Target, the lipoyl-binding domain-containing protein from Alphaproteobacteria: MPIEIIMPKVDMDMDSGKLIAWHVGEGGKVEKGAPLFDIETDKAAMEIEAEADGHVHHRVAEGTVVPIGQPVAWLYAEGEAVGPPPTAAPAGSAGRGPV

Starting binder, a 94-residue minibinder: SLAAEVARLMRRGIMRVVAVADRLRDQGRLTDADFEEIKRQHKELLELYRRYAELVANAGRYSRREFERRVREFKREFERKHNALMRYIRRAAQ

Everything said here about structure and binding comes from computational prediction, and none of it has been measured in a laboratory.

### Mutant 1: Arg8Lys

The baseline here is the starting design, and the change is Arg8Lys, in the binder's helix 1. For this variant, we'd expect binding to be stronger than the baseline's. In the model, the binder's Arg8 has only a marginal contact with the target's Glu49. Lys8 instead makes a hydrogen bond to the backbone of the target's Gly33, in a loop. Both side chains are positively charged, so the charge is kept while the partner changes. The new hydrogen bond is a plausible reason for the gain, though it is the only clue the contacts offer. Lys8 is carried forward, and the baseline is now the starting design plus Arg8Lys.

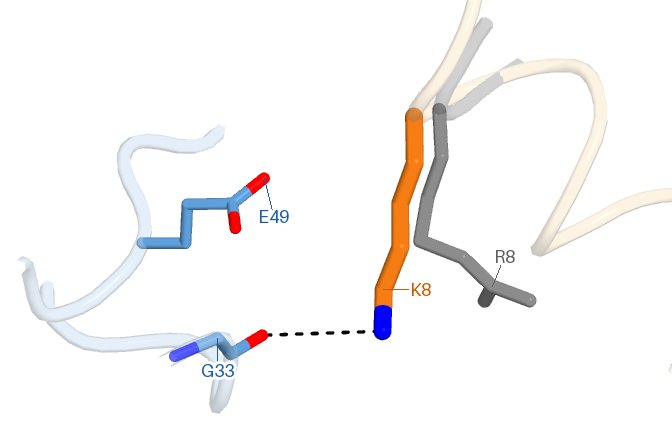
Arg8Lys in close-up, with the old side chain in gray, the new one in orange and the target's Gly33 and Glu49 in blue. Here and below, any dashes link polar atoms that lie close in one sampled model; the discussion ignores those that don't recur across predictions.

### Mutant 2: His42Gln

This change is on helix 2 of the binder, where His42 packs against the target's Met12, a loop residue. The verdict on His42Gln is unchanged binding, as far as the prediction can tell. Gln42 keeps the contact with Met12 and adds a hydrogen bond to the backbone of the target's Val10. Nearby, the binder's Lys43 also picks up a salt bridge with the target's Asp11. On paper that is a richer set of contacts, yet no predicted gain follows, and the contacts don't say why. The baseline keeps His42.

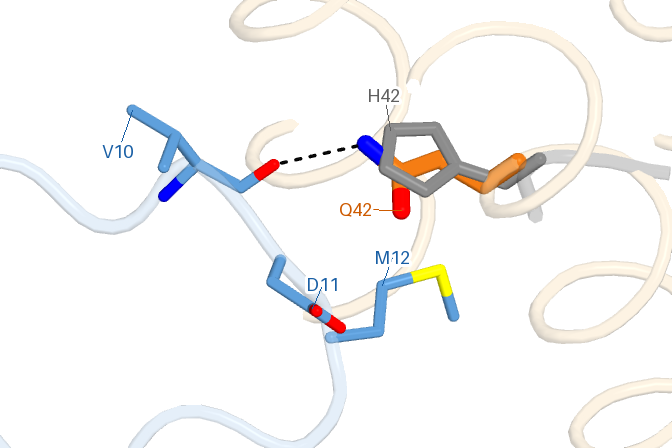
His42Gln in close-up, with the target's Val10, Asp11 and Met12.

### Mutant 3: Leu46Asn

Leu46 sits on the binder's helix 2 and packs against the target's Asp11. The Leu46Asn variant binds the target worse, probably, going by the model. Asn46 loses that packing and makes only marginal contacts with the target's Val10, Lys43 and Met46. Asn is smaller than Leu in its nonpolar bulk, and it is polar, so it likely has less to offer the greasy parts of these neighbors. It also forms no hydrogen bond in the model that could make up for the loss. The baseline keeps Leu46.

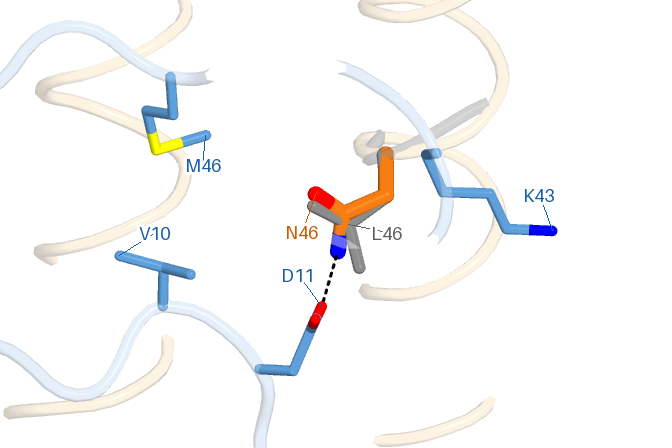
Leu46Asn in close-up, with the target's Val10, Asp11, Lys43 and Met46.

### Mutant 4: Arg11Asn

Now to helix 1, where Arg11 of the binder faces a strand of the target. In the presence of Arg11Asn, predicted binding to the target appears unaffected. Arg11 packs on the target's Met46 and Glu47, and it holds Glu47 twice over, with a salt bridge and a hydrogen bond to its backbone. Asn11 has no charge, so the salt bridge goes, and so does the packing on Glu47. The backbone hydrogen bond and the contact with Met46 remain. Elsewhere, the binder's Ile14 gains packing on the target's Val10, and its Tyr49 on Ala44. These gains may offset the lost salt bridge, or the salt bridge may never have been worth much. The baseline keeps Arg11 for now.

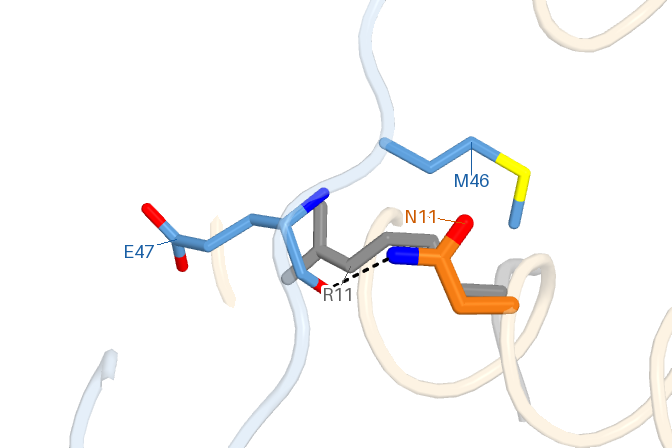
Arg11Asn in close-up, with the target's Met46 and Glu47.

### Mutant 5: Met15Phe

Met15 is one helical turn further along helix 1 of the binder, packed on the target's Val10. For the Met15Phe variant, we'd expect binding to be weaker than the baseline's. This happens even though Phe15 still packs on Val10 and adds the target's Met46, while the binder's Lys43 gains a salt bridge with the target's Asp11. So the list of contacts grows as the prediction gets worse. One possible reason is that the rigid, bulky ring fits less easily here than the flexible Met side chain, but the contacts alone don't show it. The baseline keeps Met15.

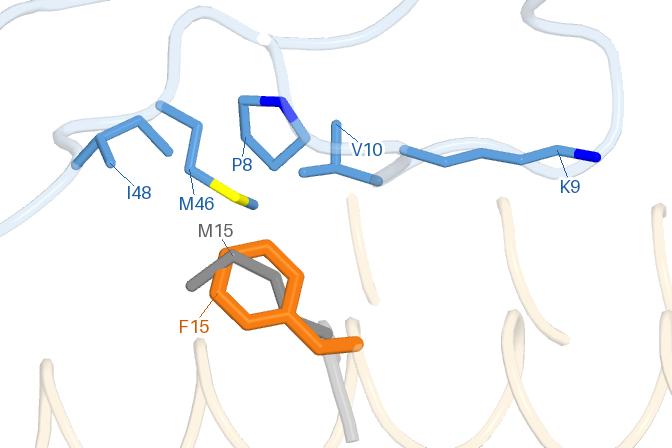
Met15Phe in close-up, with the target's Pro8, Lys9, Val10, Met46 and Ile48.

### Mutant 6: Ile38Leu

Ile38 is on the binder's helix 2, another of the residues gathered around the target's Met12. The verdict on Ile38Leu is unchanged binding, again by prediction. Leu38 packs on Met12 just as Ile38 does. The two side chains are equally large and equally nonpolar, differing only in where they branch, so a near tie is easy to accept. The binder's Lys43 gains a salt bridge with the target's Asp11, with no visible benefit. The baseline keeps Ile38.

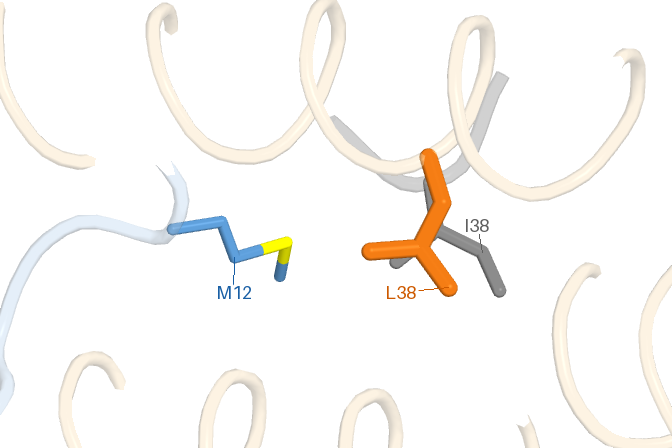
Ile38Leu in close-up, with the target's Met12.

### Mutant 7: Arg11Tyr

Back at position 11 of the binder, this change swaps the charged Arg for a large aromatic. The Arg11Tyr variant binds the target worse, probably, according to the model. Tyr11 keeps packing on the target's Met46 and spreads onto Ile48 and Glu49, but it gives up everything Arg11 has with Glu47: the packing, the salt bridge and the backbone hydrogen bond. The binder's Met15 also gains packing on the target's Pro8. Asn11 loses the salt bridge too without a predicted penalty, so that loss alone is a poor explanation. The bulk of the Tyr ring is a likelier problem. The baseline keeps Arg11.

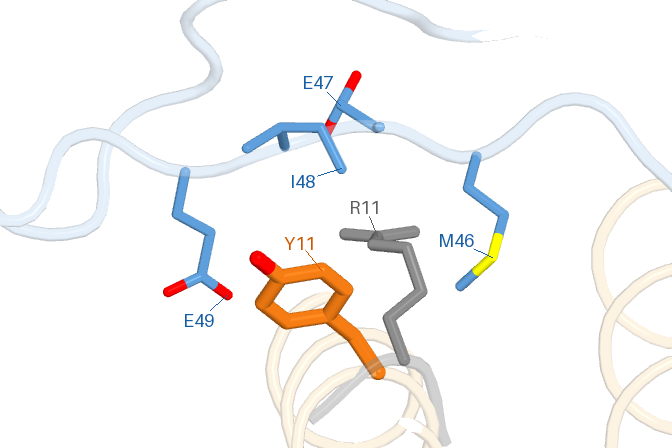
Arg11Tyr in close-up, with the target's Met46, Glu47, Ile48 and Glu49.

### Mutant 8: Arg11Val

The same position again, this time with a small, nonpolar side chain. In the presence of Arg11Val, predicted binding to the target appears enhanced. Val11 gives up all the contacts with the target's Glu47 and keeps only the packing on Met46. Around it, the binder's Ile14 gains packing on the target's Val10, and Met15 gains packing on Pro8. A compact nonpolar residue suits the side chain of Met46, and it probably lets the neighbors on helix 1 settle closer, though that last part is an inference. Val11 is carried forward, so the baseline now has Arg8Lys and Arg11Val.

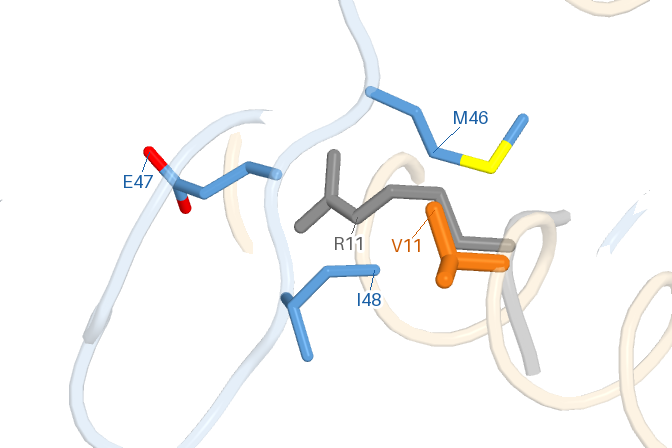
Arg11Val in close-up, with the target's Met46, Glu47 and Ile48.

### Mutant 9: Asp22Tyr

Asp22, towards the end of the binder's helix 1, makes a salt bridge with the target's Lys9. For the Asp22Tyr variant, we'd expect binding to be weaker than the baseline's. Tyr22 packs on Lys9 and on the target's Met12, but it has no negative charge to pair with Lys9. The neighbors suffer too: the binder's Val18 loses its packing on the target's Val10 and Asp11, and Ala21 loses its packing on Met12. The lost charge pair and the disturbed packing both fit the prediction, and they can't be separated here. The baseline keeps Asp22.

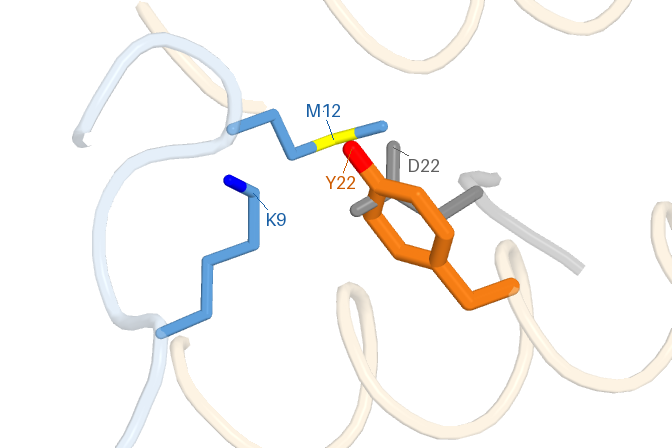
Asp22Tyr in close-up, with the target's Lys9 and Met12.

### Mutant 10: Leu46Tyr

This change returns to position 46 on helix 2 of the binder, where Asn has already been tried. The verdict on Leu46Tyr is reduced binding, as predicted. Tyr46 drops the packing on the target's Asp11 but reaches Val10, Lys43, Ala44 and Met46, and it makes a hydrogen bond to Thr41. That is many more contacts than Leu46 has, with a worse result. The likely trouble is size, since a large ring has to find room where a mid-sized side chain sits. The baseline keeps Leu46.

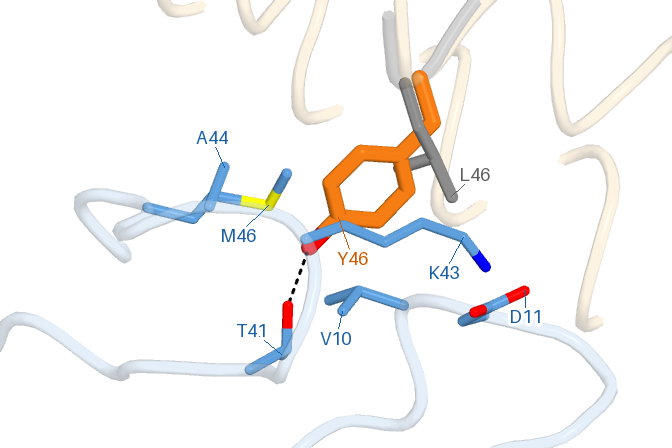
Leu46Tyr in close-up, with the target's Val10, Asp11, Thr41, Lys43, Ala44 and Met46.

### Mutant 11: Tyr49Leu

Tyr49 of the binder, on helix 2, packs on the target's Ala44 and Met46 and makes a hydrogen bond to the backbone of Ala45. The Tyr49Leu variant binds the target about equally, probably, in the model's view. Leu49 keeps only the packing on Met46. It has no polar group, so the hydrogen bond is gone. The binder's Ile14 and Ala21 also lose packing, on the target's Met46 and Met12. On the other side, the binder's Leu46 gains packing on the target's Lys43, and Arg25 is no longer close to the like-charged Lys9. These shifts may roughly cancel. The baseline keeps Tyr49.

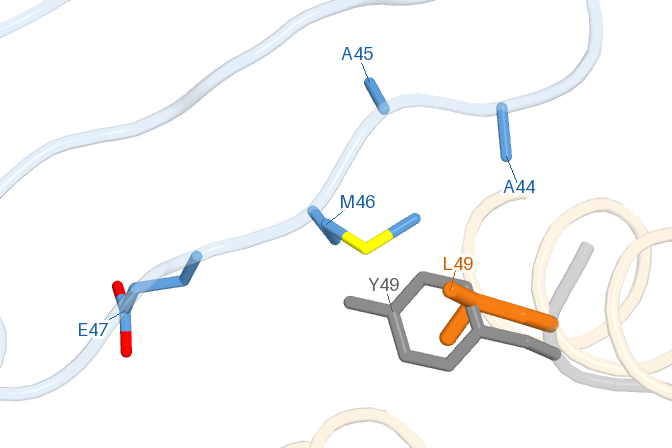
Tyr49Leu in close-up, with the target's Ala44, Ala45, Met46 and Glu47.

### Mutant 12: His42Ile

Position 42 of the binder gets a second change, now to a purely nonpolar residue. In the presence of His42Ile, predicted binding to the target appears unaffected. Ile42 still packs on the target's Met12, as His42 does. The surroundings reshuffle: the binder's Lys43 gains packing on the target's Asp11 and a salt bridge with its Asp42, and Asp22 gains packing on Met12. Meanwhile the binder's Ile14, Met15 and Ile38 each lose a packing contact. Since Gln also ties here, the contact with Met12 seems to matter more than the chemistry that provides it. The baseline keeps His42.

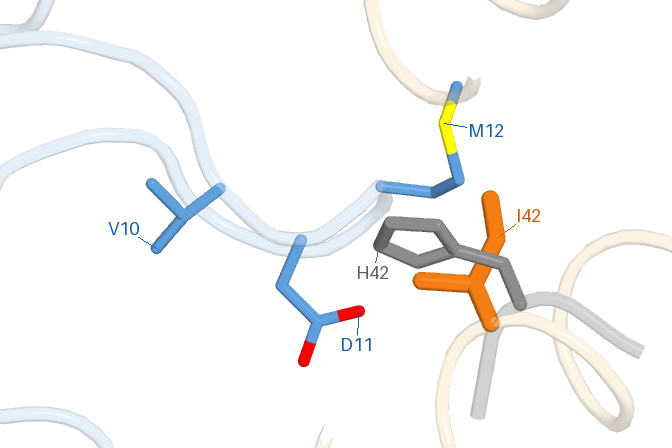
His42Ile in close-up, with the target's Val10, Asp11 and Met12.

### Mutant 13: Leu46Ile

A third change at position 46 of the binder, and the mildest. For the Leu46Ile variant, we'd expect binding to be on par with the baseline's. Ile46 packs on the target's Asp11 as Leu46 does, and adds Lys43 and Met46. In exchange, the binder's Val11 loses its packing on Met46, Ala21 loses Met12 and Arg50 loses Lys43. Ile matches Leu in size and polarity, which fits the tie, where polar Asn and bulky Tyr both fall short. The baseline keeps Leu46.

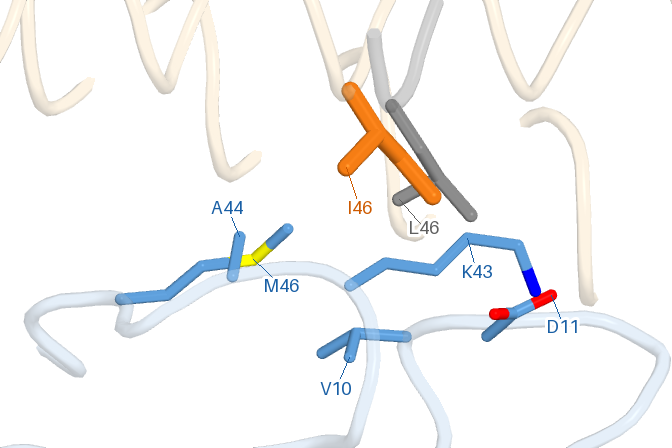
Leu46Ile in close-up, with the target's Val10, Asp11, Lys43, Ala44 and Met46.

### Mutant 14: Ala21His

Ala21 is a small residue on the binder's helix 1, packed on the target's Met12. The verdict on Ala21His is unchanged binding, by prediction. His21 also packs on Met12, but the binder's Val18 loses its own contact there, so one neighbor seems to replace another. The binder's Arg25 also moves out of reach of the like-charged Lys9 of the target. The larger side chain brings no predicted advantage. The baseline keeps Ala21.

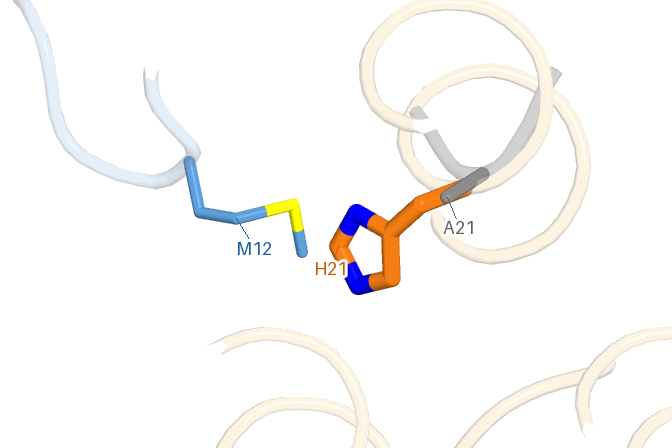
Ala21His in close-up, with the target's Met12.

### Mutant 15: Val11His

This change replaces the Val11 that the baseline carries. The Val11His variant binds the target far worse, probably, and the predicted drop is large. Yet His11 packs on the target's Met46 and Glu47 and makes a hydrogen bond to the backbone of Glu47, while the binder's Lys8 gains packing on Glu49. Judged by contacts alone, it should look good. Trading a compact nonpolar side chain for a polar ring is a plausible cause, but the size of the drop isn't explained by anything in the contacts. The baseline keeps Val11.

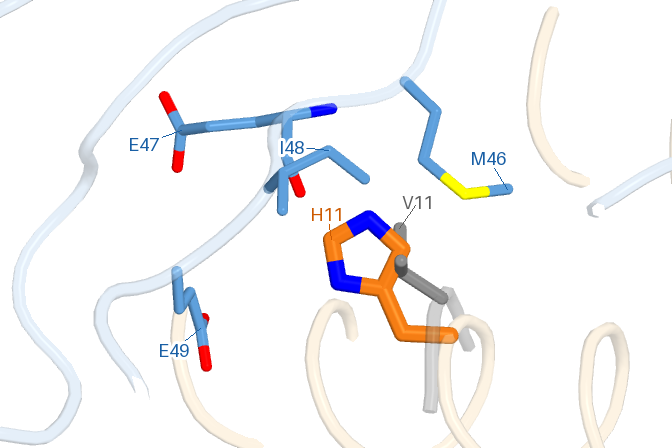
Val11His in close-up, with the target's Met46, Glu47, Ile48 and Glu49.

### Mutant 16: Tyr49Ile

Last, position 49 of the binder again. In the presence of Tyr49Ile, predicted binding to the target appears unaffected. Ile49 has only marginal contacts with the target's Ala44, Ala45 and Met46, and the hydrogen bond to the backbone of Ala45 is lost. The binder's Met15, Ala21 and Ile38 each lose a packing contact as well. Its His42 gains packing on the target's Asp11, and its Lys43 and Leu46 both gain packing on the target's Lys43. These gains may compensate, as with Leu at this position. The baseline keeps Tyr49.

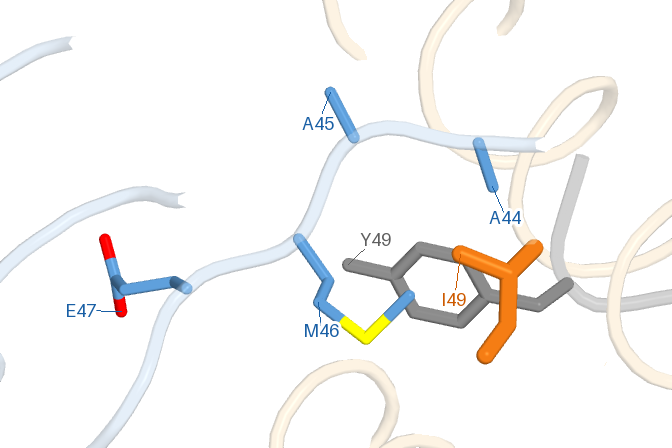
Tyr49Ile in close-up, with the target's Ala44, Ala45, Met46 and Glu47.

### The final design

The overall best is the baseline as it now stands, the starting design with Arg8Lys and Arg11Val. It is predicted to bind far better than the starting design, and its modelled interface is a confident one.

Final binder: SLAAEVAKLMVRGIMRVVAVADRLRDQGRLTDADFEEIKRQHKELLELYRRYAELVANAGRYSRREFERRVREFKREFERKHNALMRYIRRAAQ

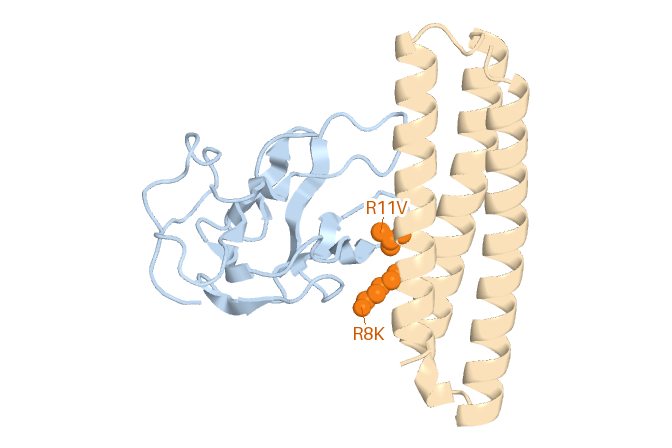
The whole final complex, with the target in pale blue, the binder in pale orange and the side chains that differ from the start as orange spheres.

### What this target wants from a binder

The predictions favor a compact nonpolar residue at binder position 11, against the target's Met46. Val does best there, Asn only matches the original Arg, and the rings of Tyr and His do worse. At position 8, they favor Lys, which can hydrogen-bond to the backbone of Gly33.

Position 46 favors a mid-sized aliphatic side chain: Leu and Ile tie, while Asn and Tyr lose. Position 15 favors Met over Phe, and position 22 favors Asp, whose negative charge pairs with the target's Lys9, over Tyr. Each of these two rests on a single change.

Around the target's Met12, positions 21, 38 and 42 tolerate every change tried, as long as something still packs there. Position 49 is tolerant too, even without its hydrogen bond. The binder's Lys39 and Lys43 pair with acidic residues of the target, Asp13 for both and also Asp11 for Lys43, which makes sense by charge, but neither was varied.

What the predictions advise against is putting aromatic rings at positions 11, 15, 22 and 46, and choosing a change because it adds contacts. Several variants here gain contacts and still come out worse.